Scientist: The target is the prevent-host-death protein from Nocardia.

Target sequence: MYQVSDLAGARRREFLDEAKQSSASLRDTDGSVLVMLAAQRIAALTEAAAVTTQLFTAEAVLARTSTPTPVELGGLAWLSEFDSDDRAEALSEIRNALVLTVTSEDPTPLREALHAWVTTAAVMRDPQRRAVHTEPGVESDYVEVGEPRPSGDA

Starting minibinder: SLFEELYKVYIEYLKENNLFEKMTPEQLEELYEAFKSAVKIIDEYNNPNPALAMRRSLKLIVKKIMK

All structures and binding outcomes here are computed predictions, not measurements.

The first candidate carries S37T, A38V and I42R in the binder's second helix. S37 grazes target D126 and Q128, A38 rests on target V123, and I42 on target T119. What would you expect this to do to binding?

Colleague: Probably weaken it, by the prediction, so the start remains our template, the design we build on. V38 still meets target V123, but R42 finds no steady partner, and the binder shifts. Losing the nonpolar contact at 42 may matter, though the three effects can't be separated.

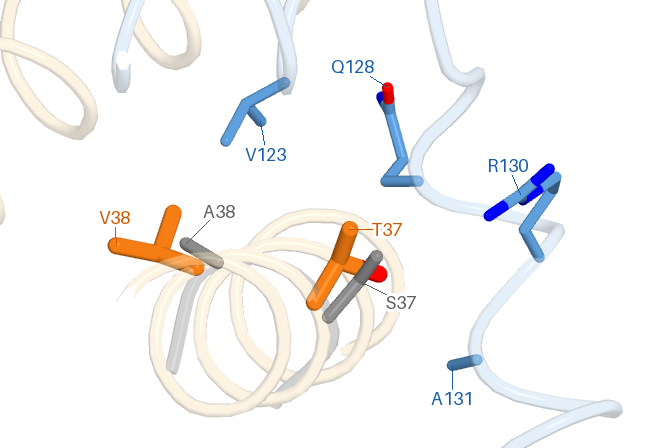
S37T and A38V near target V123, Q128 and R130, with old side chains gray, new ones orange and target residues blue. Only one of the repeated predictions is pictured each time, with dashes for its possible hydrogen bonds; the text follows the consensus of the predictions, so the two can differ.

Scientist: In the same helix, I41 lies against target A122, V123 and D126. Is the I41V candidate a weaker or stronger partner?

Colleague: Neither, as predicted here, so the template stays. Valine reaches the same residues, suggesting that isoleucine's extra carbon adds little.

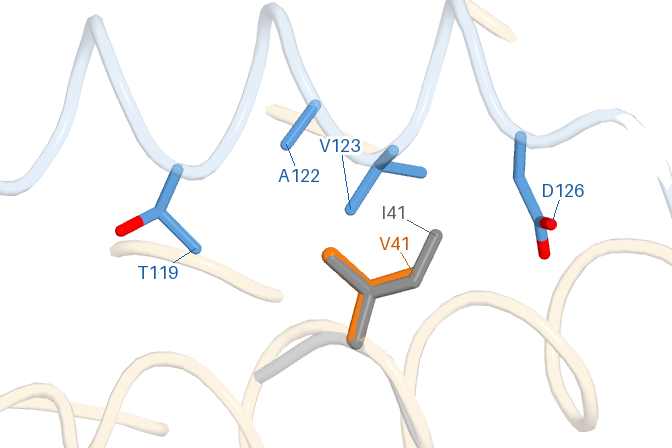
I41V beside target A122, V123 and D126.

Scientist: Would S37F, A38L and K63L be worth keeping? S37 skims target D126 and Q128, A38 meets target V123, and K63, in helix 3, forms salt bridges with target D83 and D86.

Colleague: No, predicted binding declines sharply, and no reliable pose emerges. Crowding along helix 2 or losing the salt bridges could be responsible.

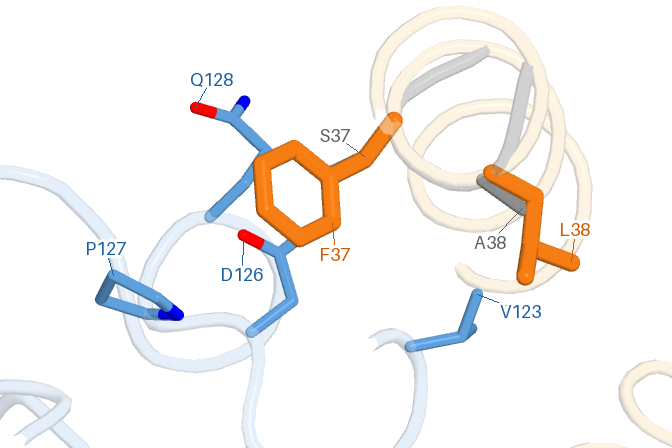
S37F and A38L, overlaid on the template's pose near target V123, D126 and Q128.

Scientist: Take S37E, N49D and I61L. S37 has only those glancing contacts, loop residue N49 has no steady partner, and I61, in helix 3, just reaches target V123 and M124. Does this candidate bind less or more avidly?

Colleague: More avidly in the prediction, and it becomes the template. E37 forms a salt bridge with target R130, L61 settles against target V123 and M124, and D49 stays free. Either the charge pair or the closer hydrophobic fit could explain the gain.

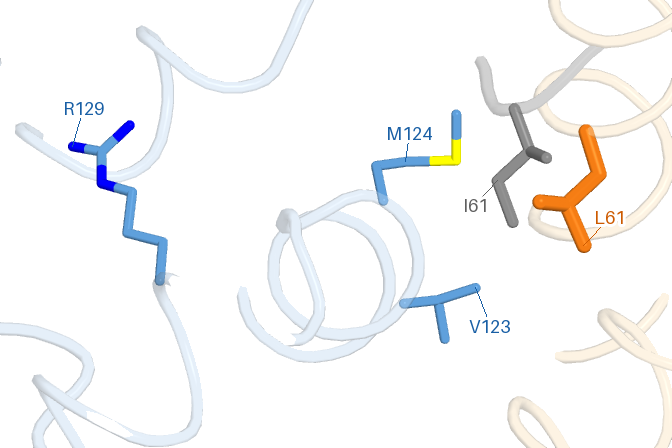
I61L beside target V123, M124 and R129.

Scientist: In the binder's loop, N47 touches and hydrogen-bonds to target T119. What happens to binding with N47P?

Colleague: It is predicted to go up, so P47 joins the template. Proline keeps the contact without the hydrogen bond, and binder P48 now meets target H115. A stiffer loop may be the benefit.

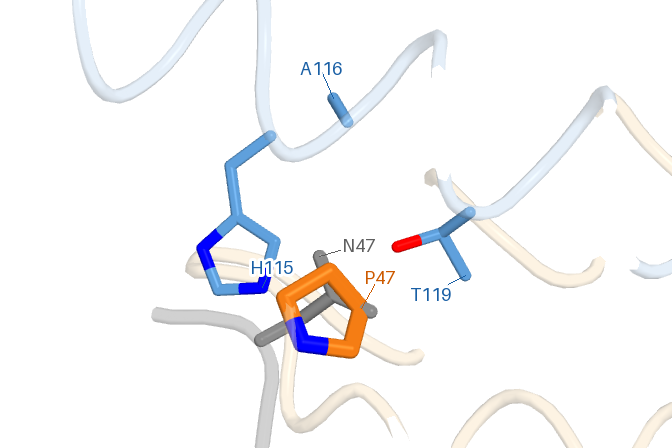
N47P near target H115, A116 and T119.

Scientist: Do P47S, R56Y and L60Q together reduce binding? P47 rests on target T119. In helix 3, R56 pairs with target E93 and lies on W117 and T120, while L60 contacts target F82, D86 and M124.

Colleague: Yes, predicted binding falls, and the template stands. S47 only brushes target H115, although Y56 hydrogen-bonds to target E93 and Q60 to target D86. Those bonds may not repay a looser loop or a polar group beside target F82 and M124.

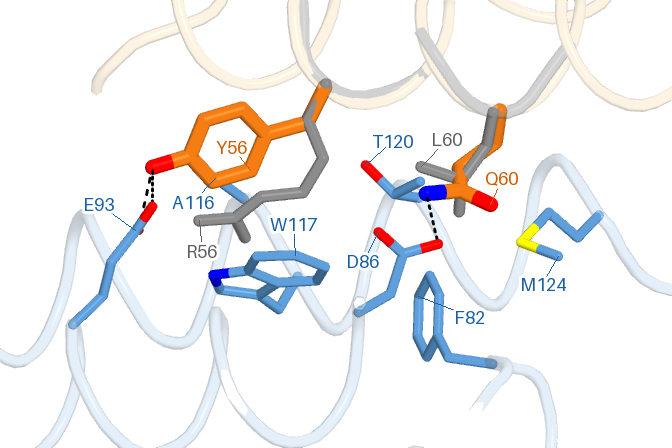
R56Y and L60Q among target F82, D86, E93, W117 and M124.

Scientist: What would you expect from A38L alone, replacing the alanine against target V123?

Colleague: Much weaker predicted binding, so A38 stays. There is no trustworthy pose to inspect, but leucine's shape may fit poorly where the helix approaches the target.

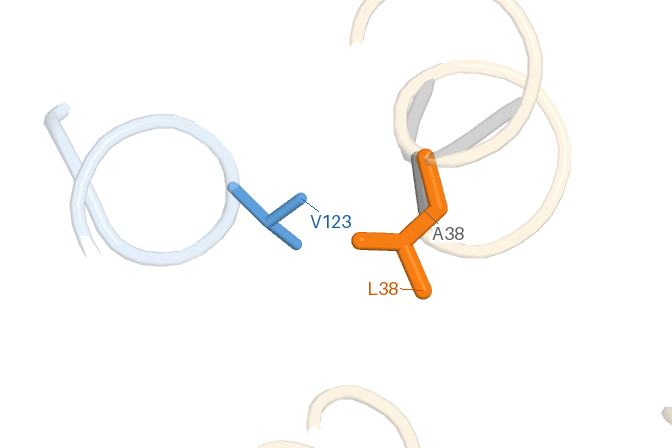
A38L, overlaid on the template's pose beside target V123.

Scientist: Is a candidate with I41R, Y45H and L61V a weaker or stronger partner? I41 touches target A122, V123 and R130. Y45, in helix 2, covers target V118, T119 and A122, with a backbone hydrogen bond to target H115. L61 contacts target V123 and M124.

Colleague: Far weaker, the prediction says, so we keep the template. R41 loses target R130, H45 keeps the backbone bond but loses target V118 and A122, and V61 hardly reaches its partners. Thinner hydrophobic coverage is a plausible cause.

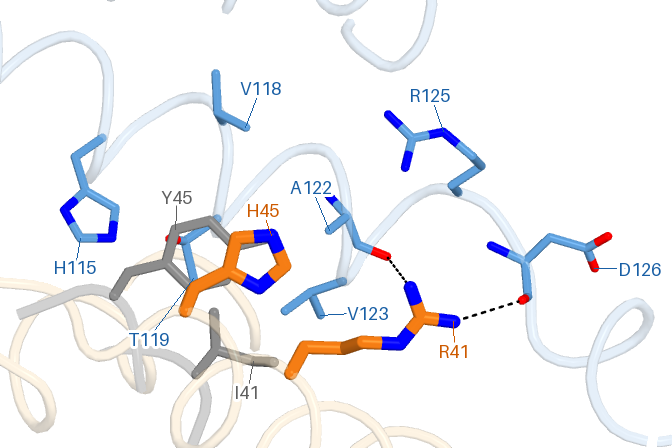
Y45H and I41R near target H115, V118, T119, A122 and V123.

Scientist: R56 has its salt bridge to target E93 and lies along target W117 and T120. Would R56I be worth keeping?

Colleague: Yes, predicted binding improves, and it enters the template. I56 gives up the salt bridge but keeps both other contacts, and binder I42 regains target T119 as the pose shifts. A compact nonpolar side chain may suit the tryptophan surface better than flexible, charged arginine.

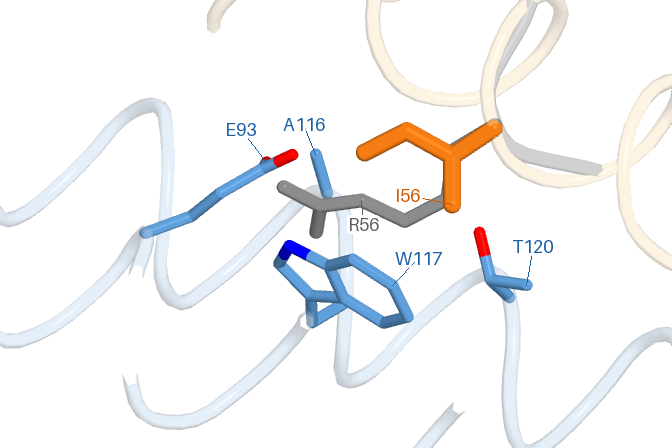
R56I beside target E93, W117 and T120.

Scientist: In this template, E37 simply leans on target R130. Does the E37Q candidate bind less or more avidly?

Colleague: About equally, as modelled, so E37 stays. Q37 makes no lasting contact, which suggests that this interaction contributes little now.

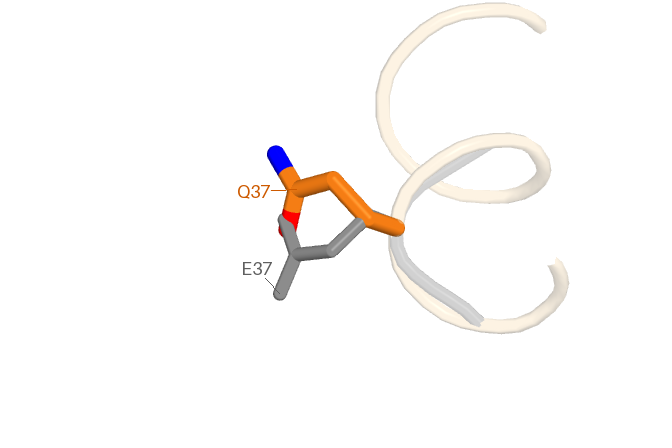
E37Q, with no target residue close enough to draw.

Scientist: What happens with E30Y, A34L and E37A, all in helix 2? E30 has no steady partner, A34 grazes target R130, and E37 rests against it.

Colleague: Predicted binding stays put, as does the template. Y30 and A37 hold no contacts, L34 skims target Q128, and binder Y45 gains a hydrogen bond to target R125. The mutated stretch seems peripheral.

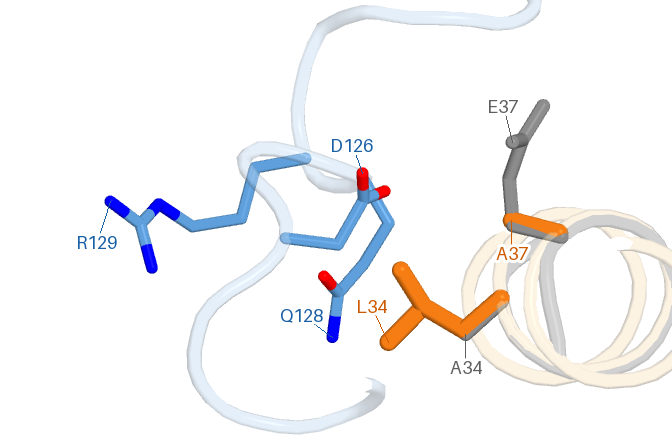
E37A and A34L near target D126, Q128 and R129.

Scientist: In helix 3, S57 hydrogen-bonds to target T120 and touches target V123. Does S57N reduce binding?

Colleague: Yes, the predicted drop is large, so S57 stays. N57 keeps both partners, but binder A53 loses its backbone bond to target T120, L60 loses target M124, and L61 loses target V123. The larger side chain probably wedges the helix away.

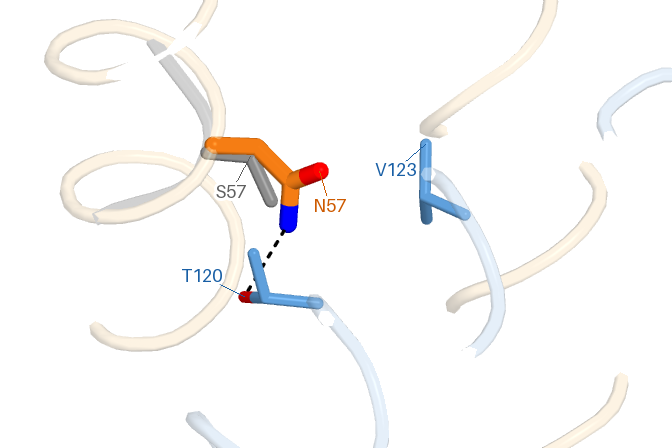
S57N beside target T120 and V123.

Scientist: What would you expect from A34L, L60F and L61G? A34 is just within reach of target R130, L60 sits on target F82, D86 and M124, and L61 on target V123 and M124.

Colleague: A large loss of predicted binding, leaving the template unchanged. L34 reaches target V123 and F60 adds target E89 and W117, but G61 scarcely meets target M124. Glycine removes a hydrophobic contact and may destabilize the helix, though phenylalanine's bulk could also contribute.

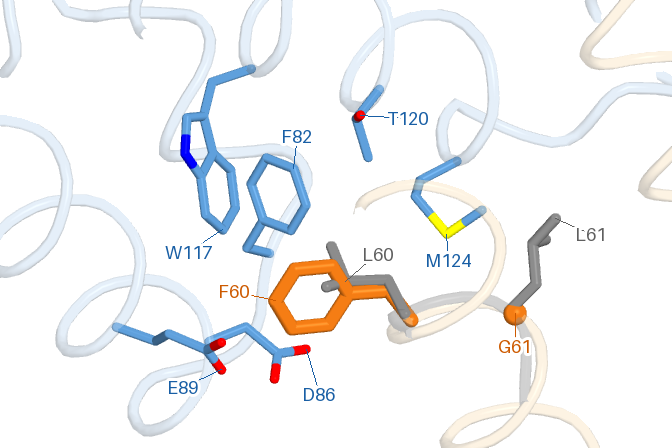
L60F and L61G among target F82, D86, W117 and M124.

Scientist: Back at A38, against target V123, does A38I make a weaker or stronger partner?

Colleague: Apparently neither, in the prediction, so alanine stays. I38 keeps that contact, while a few others lapse, including binder K63's salt bridge to target D83. Leucine is the same size and fares much worse, so branching may matter, although the templates also differ.

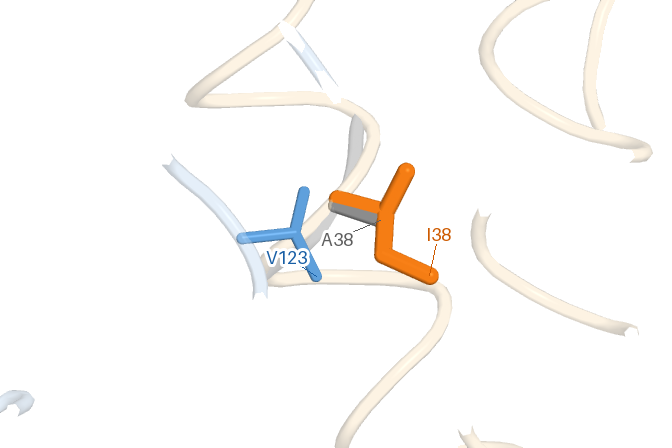
A38I beside target V123.

Scientist: Would Y45M, S57M and L60G be worth adopting? Y45 covers target V118, T119 and A122, S57 meets target T120 and V123, and L60 contacts target F82, D86 and M124.

Colleague: No, predicted binding declines steeply, with no dependable pose. Bulk at 57 and a missing side chain at 60 are reasonable suspects, but neither is isolated here.

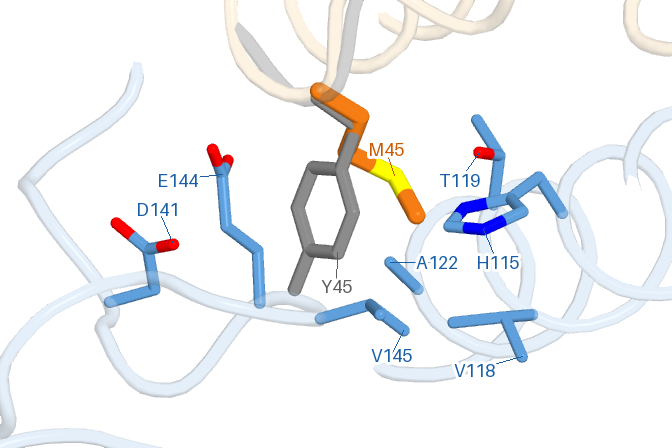
Y45M, overlaid on the template's pose near target V118, T119 and A122.

Scientist: Binder E30 has no stable contact with the target. Does the E30D candidate bind less or more avidly?

Colleague: About as avidly, by the prediction, and E30 stays. Aspartate keeps the charge and also finds no partner, so the interface probably feels little difference.

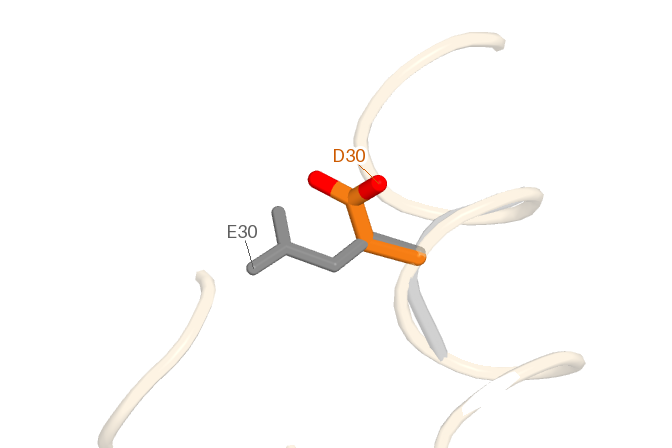
E30D, with no target residue near enough to show.

Scientist: What happens with Y45M alone, replacing the ring over target V118, T119 and A122?

Colleague: Computed binding holds level, so the template keeps Y45. Methionine covers the same residues, suggesting that nonpolar coverage matters more than the ring. That also points toward S57M or L60G as the trouble in the combined candidate.

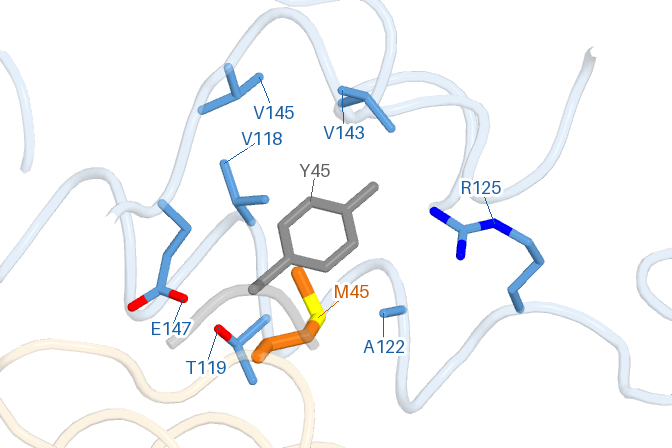
Y45M against target V118, T119 and A122.

Scientist: Do K36I, E44V and L60I reduce binding? In helix 2, K36 brushes target T134 and E44 has no steady partner, while L60 rests on target F82, D86 and M124.

Colleague: No, predicted binding holds, and the template is unchanged. I36 and V44 make no lasting contacts. I60 keeps leucine's partners, although binder S57 and L61 slip off target V123. A similar aliphatic side chain seems acceptable at 60.

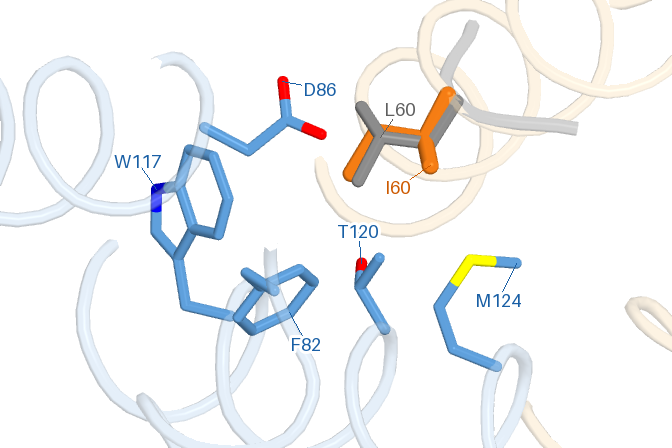
L60I beside target F82, D86 and M124.

Scientist: Which design comes out best overall?

Colleague: The template carrying S37E, N47P, N49D, R56I and I61L. It is predicted to bind far better than the start, with a confidently modelled interface.

Final sequence: SLFEELYKVYIEYLKENNLFEKMTPEQLEELYEAFKEAVKIIDEYNPPDPALAMRISLKLLVKKIMK

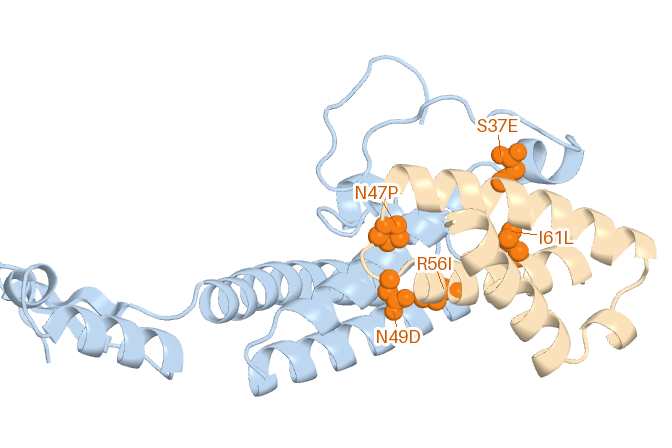
The whole final complex, with the target pale blue, the binder pale orange and side chains that differ from the start as orange spheres.

Scientist: So what does this target want from a binder?

Colleague: The predictions favor nonpolar coverage of the target helix from H115 to M124. On binder helix 2, that means isoleucine or valine at 41, tyrosine or methionine at 45, and probably isoleucine at 42. Alanine or isoleucine suits 38, whereas leucine is best avoided. Proline is favored at loop position 47.

On binder helix 3, they favor isoleucine over arginine at 56, against target W117, and a small serine at 57, bonded to target T120. Leucine or isoleucine at 60 and leucine at 61 cover target M124, though that evidence comes from combined mutations. Binder K59 pairs with target E89, and K63 with target D83 and D86, but neither lysine is tested alone.

Binder positions 30, 36 and 44 appear tolerant. The predictions argue against enlarging 57 and, less certainly, against putting glycine or polar residues at the central hydrophobic positions, even when they bring new hydrogen bonds.